The target was an acyl carrier protein from Actinomycetes, a type of protein that carries growing acyl chains between enzymes. Its sequence, possibly one domain of the whole, was: MPESTTGLRERVTGIISDQFDVPSERIRPEATFADLDLDSLALIELAAVLEEELDVQVTDQSVTMNDTLGKVLELLEAKGAAS

The binder was a nanobody, numbered sequentially along its chain rather than by an antibody scheme, and started as: QVQLQESGGGLVQPGGSLRLSCAASGSIFSNDLMGWYRQAPGKQREPVAISLKGDKTHYAEPVKGRFTISRDNAQNKVYLQMNSLKPEDTAVYYCWLFNLRYRSRSWGQGTQVTVSS

Predicted complex (target, then binder):
């Protein structure tokens, strides 16, 4: 089924929860990756997984531990909306 | 299971250079991430340099312009050329690999780099 921005958020939340064993209730758009106890290495690994799972280019983006999940969702939406 | 072995560490004076080598064995894919982490005494392990697919690289700010990562996929090796070394570069340097398919991380045993006059 086609999914909205909510579907993308749910899918990314699932990937983060599964890959880093982070409870889903902690994975909110306003949370920073530092809030989730993820370091810069974890972010690079996450970006690589998202590239493979979502077929978008993510690893060329400047995302830091102080950025939020919402920022990443915006980046993914922009990459998927580009035609 | 991937096994990683570092070499090339040692004692060097400030301003000197070292080249670290890491040999990987086991099931390695060209799009896996490989790179270097370091851990100074009393500090947490921190990223240094990462080789991504498509010959992309990522460097930690303190080492940009001084360190160069390179990768030989045919021989399953990654290298770290460290120039203009400073005392604050003193650490155990770990090779690491992230297997993209299985989402798993592997670490080497580490090689000591000491920068001291």
């Amino acid at each position: 089924m086609p999914e909205s921005t909510t579907g993308l958020r749910e899918r990314v939340t699932g990937i983060i929860s599964d890959q880093f064993d982070v409870p889903s209730e902690r994975i909110r758009p306003e949370a920073t990756f530092a809030d989730l106890d993820l370091d810069s290495l974890a972010l690079i690994e996450l970006a690589a997984v998202l590239e493979e799972e979502l077929d978008v280019q993510v690893t060329d983006q400047s995302v830091t531990m102080n950025d939020t999940l919402g920022k990443v969702l915006e980046l993914l939406e922009a990459k998927g909306a580009a035609s | 299971q991937v096994q990683l072995q570092e070499s090339g560490g040692g004692l060097v004076q400030p301003g000197g250079s070292l080249r670290l080598s890491c040999a990987a064995s086991g099931s390695i894919f060209s799009n896996d991430l490989m790179g270097w982490y370091r851990q100074a005494p009393g500090k947490q392990r921190e990223p240094v340099a990462i080789s991504l697919k498509g010959d992309k690289t990522h460097y930690a700010e303190p080492v940009k312009g001084r360190f160069t990562i390179s990768r030989d996929n045919a021989q399953n090796k990654v290298y770290l050329q460290m120039n203009s070394l400073k005392p604050e570069d003193t650490a155990v340097y770990y090779c690491w690999l992230f297997n993209l398919r299985y989402r798993s991380r592997s670490w080497g045993q580490g090689t000591q780099v000491t920068v001291s006059s």

The site centred on a helical stretch of the target where hydrophobic L41, I44, A48 and V49 lay among acidic E45, E51, E52 and E53, with Q19 and the loop residues D39 and T59 nearby. Every structure and binding outcome here was computed, not measured. Each mutant was built on and compared with the best design so far, the incumbent.

N31V+R103I was predicted to impair binding relative to the starting design. In CDR3, R103 had packed against target V49 and formed a salt bridge with target E53, while N31 in CDR1 had no steady contact. The mutant could not be placed reliably. Isoleucine cannot pair with a carboxylate, a possible cost, but the two changes were not separated.

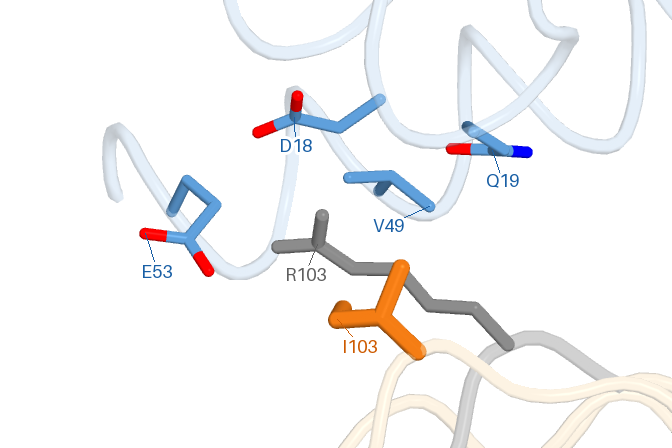
R103I near target V49 and E53, with the old side chain gray, the new one orange and target residues blue. Dashes in these pictures mark polar contacts in a single prediction; the discussion ignores those that don't recur across predictions.

L100Y+R105L, both in CDR3, was also predicted to impair binding. L100 had rested on target A48 and V49, and R105 had paired with target E45. No dependable pose emerged. A bulky phenol on that small patch, the missing positive charge, or both could have been responsible.

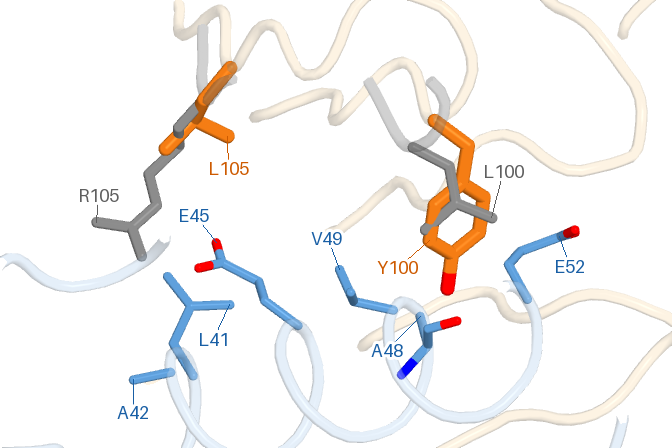
L100Y+R105L laid onto the incumbent's pose, beside target E45, A48 and V49.

For L33P+R105V, the prediction was impaired binding. The binder's L33, in CDR1, had packed on target A48. Proline restricts the backbone and valine cannot keep the salt bridge to target E45, but with the docking uncertain, neither explanation could be checked.

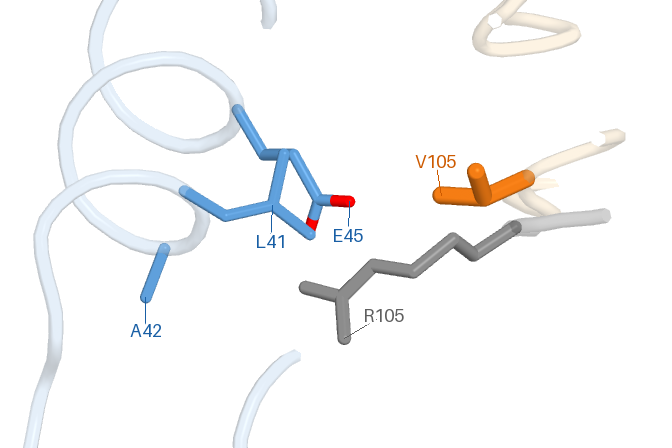
R105V beside target L41, A42 and E45.

L33I left predicted binding about the same and was not kept. The isoleucine still met target A48 and, in a shifted pose, also reached V49 and E52. Binder L52 gained packing on A48, while binder L100 lost A48 and V49 and R103 lost V49. Packing seemed to have been redistributed with little net gain.

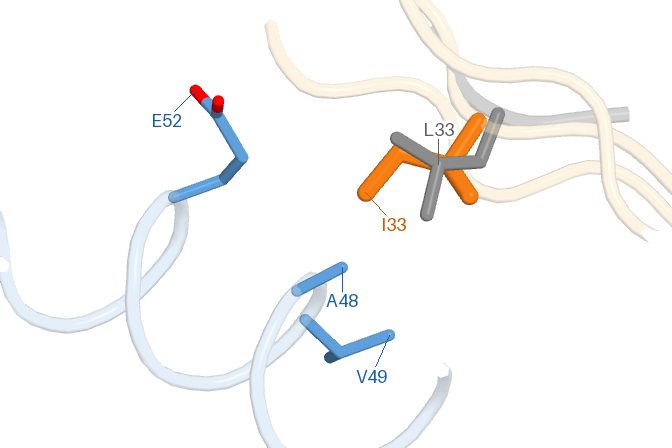
L33I with target A48, V49 and E52, the old binder laid onto the new pose.

F98H+L100F made little difference to predicted binding, and the starting design stayed. In CDR3, F98 had packed on target E45 and V49, whereas histidine hydrogen-bonded to target E53. F100 covered target V49, E52 and E53 in place of leucine's A48 and V49. Binder N31 gained a hydrogen bond to target E52, and R103 came off V49. The new polar contacts may have offset the lost packing.

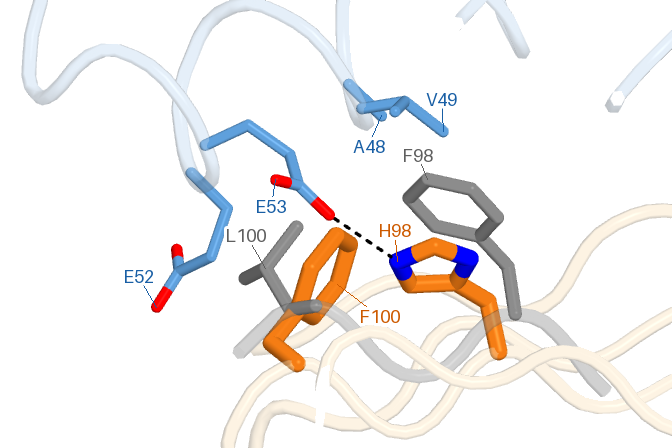
F98H+L100F with target A48, V49, E52 and E53, the old binder laid onto the new pose.

K56L+R103Y was predicted to be roughly neutral and was set aside. In CDR2, K56 had only grazed target E51 and T59, and leucine only grazed T59. Y103 preserved the packing on target V49 and replaced the salt bridge to E53 with a hydrogen bond. This suggested that position 103 could do without a charge if it offered both a packing surface and a donor.

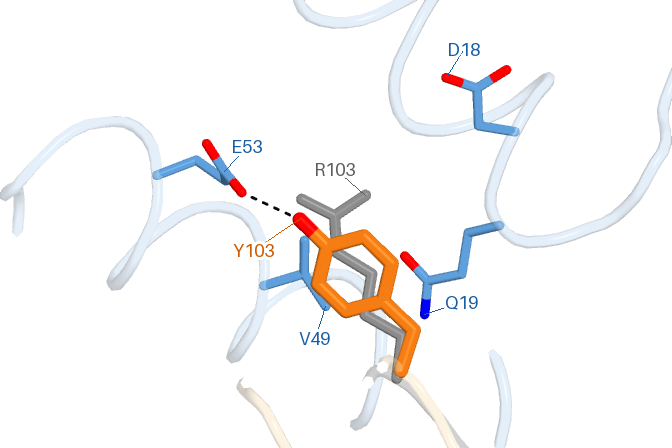
R103Y beside target Q19, V49 and E53.

I50D was predicted to improve binding and became the incumbent. In CDR2, I50 had packed on target I44, which the aspartate hardly reached. Elsewhere, binder K56 gained a hydrogen bond to target T59, and R103 a backbone hydrogen bond with target Q19. The local contacts did not explain the gain, though a smaller residue may have let the binder settle differently.

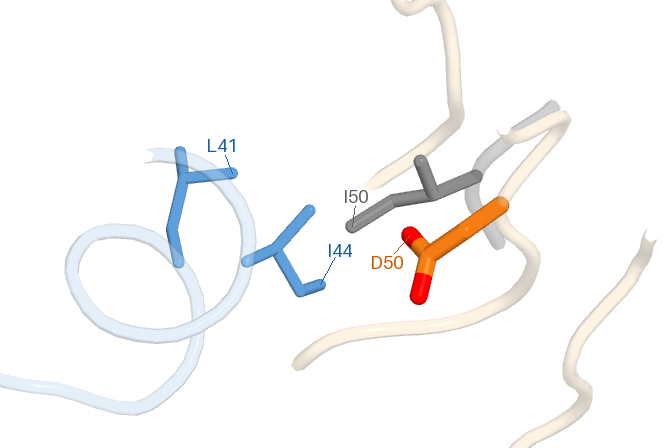
I50D near target L41 and I44.

D50F+L100F was predicted to impair binding severely. D50 had stood almost clear of target I44, and L100 had by now been packing on target A48, V49 and E52. The mutant had no trustworthy pose. Since F100 had been tolerated alongside H98, suspicion fell on the large ring at 50, although this pair could not establish that.

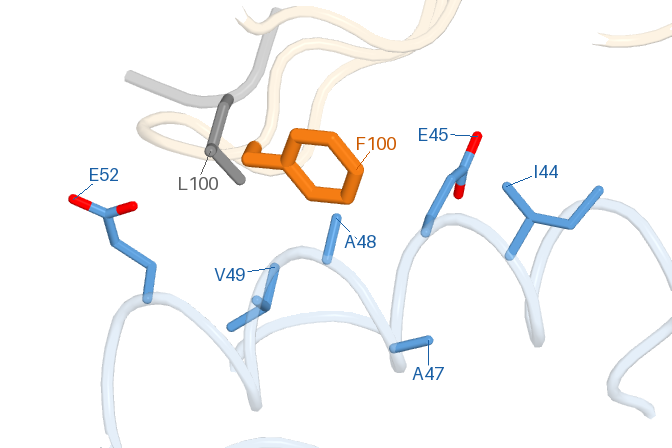
L100F laid onto the incumbent's pose, near target A48, V49 and E52.

With L33I+K53R, predicted binding improved, and both changes joined D50 in the incumbent. I33 packed on target A48 as leucine had. In CDR2, K53 had been making only glancing contact with target E51 and E52, whereas arginine formed salt bridges with both. The binder's framework also rearranged its contacts: R45 paired with target D39 and packed on L41, and P47 met target S40. Binder Y37 lost a hydrogen bond to S40, R103 its bond with Q19, and W107 its packing on L41. Arginine's reach and broad charged head plausibly suited the neighbouring glutamates, but it was never tested alone.

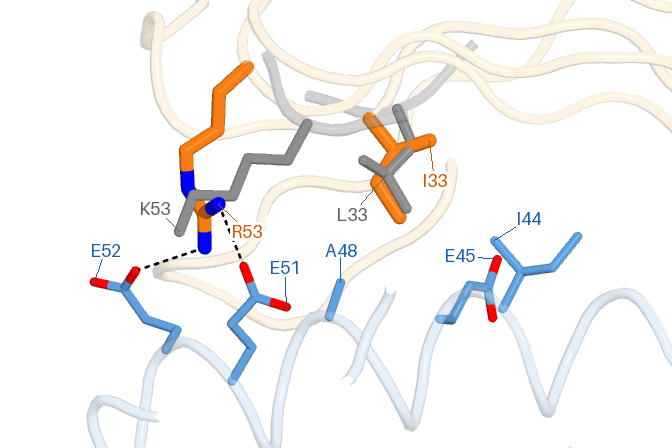
L33I+K53R with target A48, E51 and E52.

N31K+L100I was predicted to improve binding further, and both changes were carried forward. N31 had hydrogen-bonded to target E52, while lysine both lay against it and formed a salt bridge. I100 held leucine's contacts with target A48 and V49 and added E52, and binder R103 gained packing on target Q19. Both new side chains thus converged on one glutamate, and either or both could have supplied the gain.

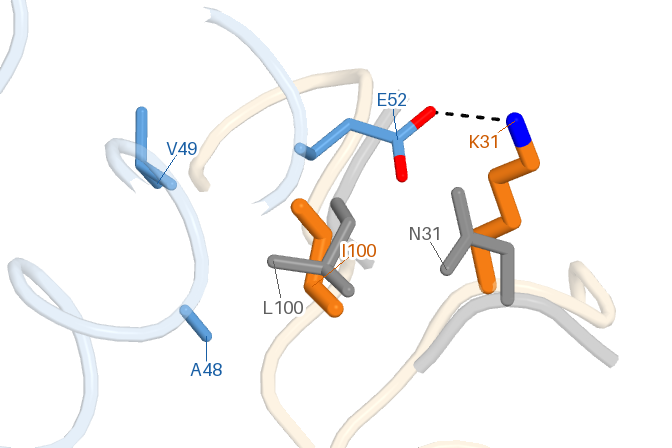
N31K+L100I with target A48, V49 and E52.

R53T+F98L was predicted to impair binding sharply. In the incumbent, R53 paired with target E52 and F98 lay on target E45 and V49. The mutant gave up a charge and an aromatic ring together, and no reliable complex was obtained to show what happened at either spot.

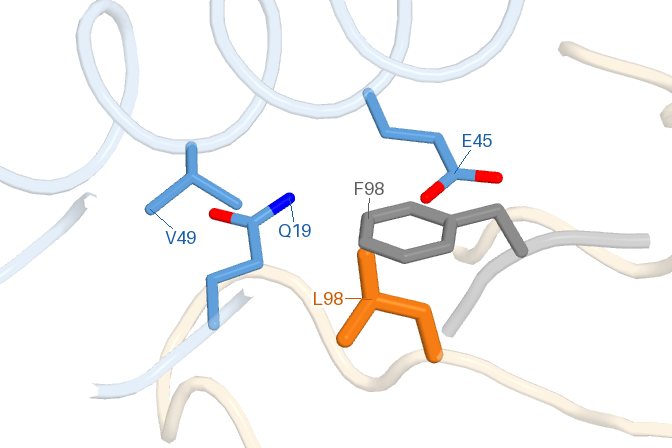
F98L near target Q19, E45 and V49.

F98S alone was predicted to impair binding greatly. Serine hydrogen-bonded to target Q19 and E45 and still touched E45, but no longer covered V49. The pose moved, and binder I33, K56 and H58 gained contacts with target E45, T59 and I44, respectively. However, binder K31 lost its packing on target E52, and binder R45 let go of target D39 and L41. The new hydrogen bonds apparently could not replace the ring.

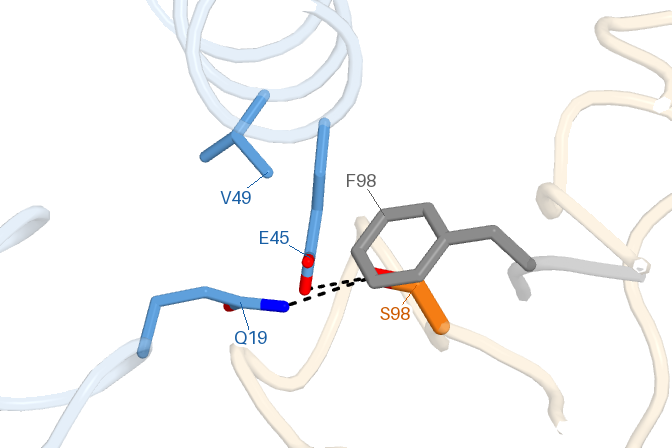
F98S with target Q19, E45 and V49.

F98L by itself also brought a large predicted impairment of binding, enough to suggest that it could have accounted for the result with R53T. The ring's packing on target E45 and V49 gave way to an uncertain pose. Leucine is hydrophobic too, so the ring's size or flat shape probably mattered.

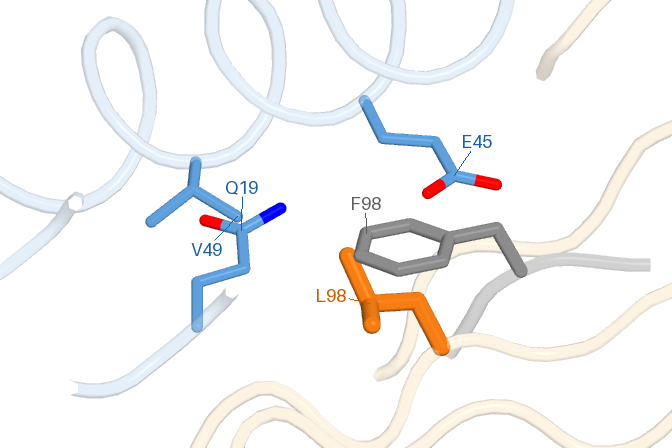
F98L beside target Q19, E45 and V49.

I33L+F98L was predicted to impair binding, though less than F98L alone. I33 had packed on target I44 and A48, while leucine merely brushed these and E45. L98 kept target E45 but missed V49. Binder W96 gained packing on E45, R103 on target I15, and R105 a hydrogen bond to the backbone of target Q19. Restoring leucine at 33 seemed to allow another fit that only partly compensated.

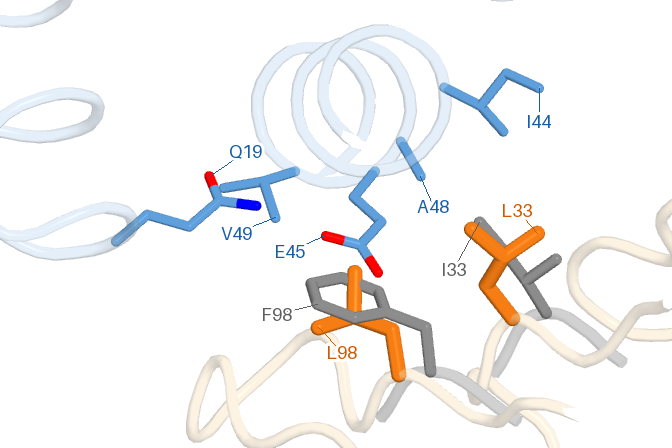
I33L+F98L with target I44, E45, A48 and V49.

L52Y, in CDR2, was predicted to impair binding. Leucine had packed on target T59. Tyrosine kept that contact, added target A48 and E51, and hydrogen-bonded to E51. Yet target E52 lost both its packing against binder K31 and its salt bridge with binder R53, so the larger side chain probably made its contacts at its neighbours' expense.

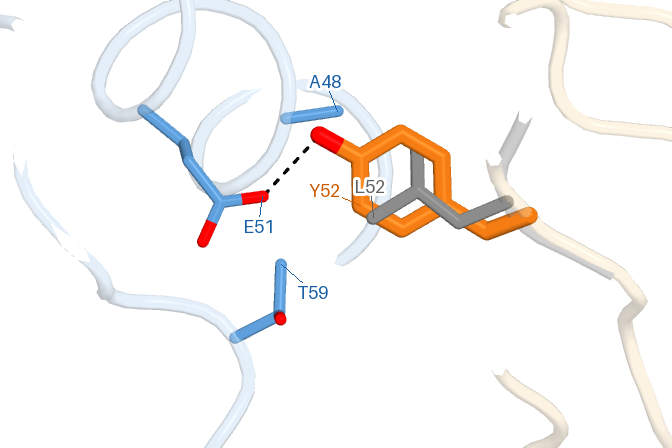
L52Y with target A48, E51 and T59.

R105K left predicted binding essentially unchanged, and the incumbent kept its arginine. Lysine preserved the salt bridge to target E45 and packed on that residue instead of target L41. Either long, positively charged side chain appeared to serve.

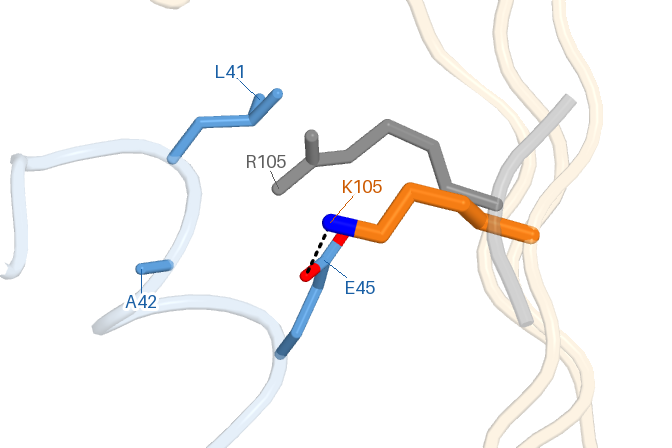
R105K beside target L41, A42 and E45.

For L52N+R105Y, binding was predicted to be badly impaired. The changes removed the leucine lying on target T59 and the arginine that packed on target L41 and paired with E45. The mutant's placement was unreliable, and the loss could not be divided between them.

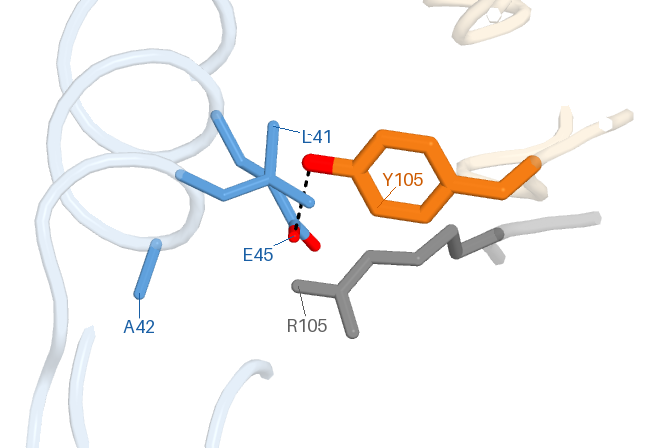
R105Y near target L41, A42 and E45.

L52Y+R105T was predicted to impair binding heavily. Y52 packed on target E51 instead of T59, and T105 offered target E45 a hydrogen bond in place of the salt bridge, without reaching L41. Binder Y37, K56 and R103 gained hydrogen bonds with target L41, T59 and Q19, respectively, but binder K31 lost its packing on target E52 and binder R45 lost target D39 and L41. The drop exceeded that of L52Y alone, suggesting an added cost from losing the long, charged residue at 105.

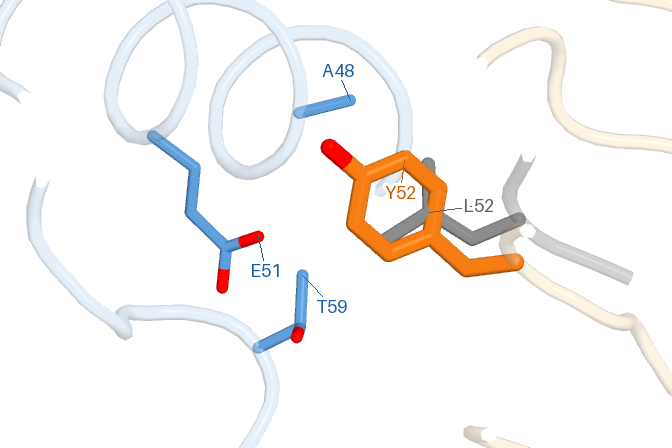
L52Y near target A48, E51 and T59.

The best design overall was the incumbent carrying N31K+L33I+I50D+K53R+L100I. It was predicted to bind far better than the start, with a confidently modelled interface. Its sequence was: QVQLQESGGGLVQPGGSLRLSCAASGSIFSKDIMGWYRQAPGKQREPVADSLRGDKTHYAEPVKGRFTISRDNAQNKVYLQMNSLKPEDTAVYYCWLFNIRYRSRSWGQGTQVTVSS

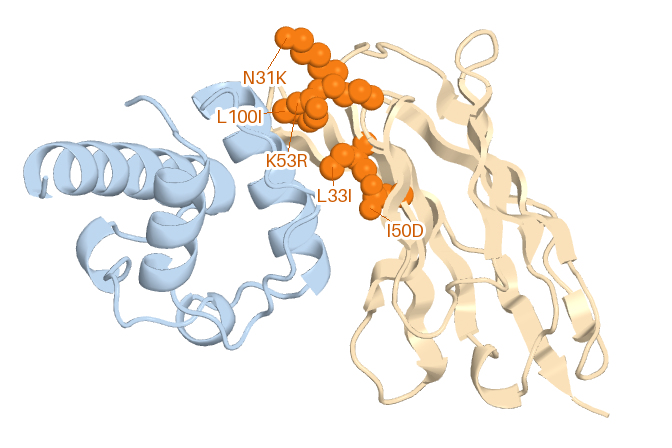
The final complex, with the target pale blue, the binder pale orange and the side chains that differ from the start as orange spheres.

The predictions favored a binder that covered the target's hydrophobic helical face and met the surrounding acids with long, positive side chains. Binder Y37, P47 and W96 packed on target L41, the latter two also on I44, while I33 and I100 covered target A48. The clearest requirement was a ring at binder position 98, where phenylalanine spanned target E45 and V49. Histidine was tolerated in an earlier pair, but leucine and serine were costly.

Around that core, the favored arrangement paired binder K31 and R53 with target E52, binder K56 with target E51, and binder R45 with target D39. Position 105 suited arginine or lysine facing target E45. Position 103 appeared to need packing on target V49 plus a donor for E53, from arginine or tyrosine. Aspartate was preferred to isoleucine at binder position 50, and leucine to tyrosine at 52.

The predictions argued against shrinking F98, adding bulk at 52 and, less certainly, adding bulk at 50. Every mutant that removed the charge at 105 also fared worse, though each carried a second change. Extra contacts at one position were not favored when they came with losses across the rest of the interface.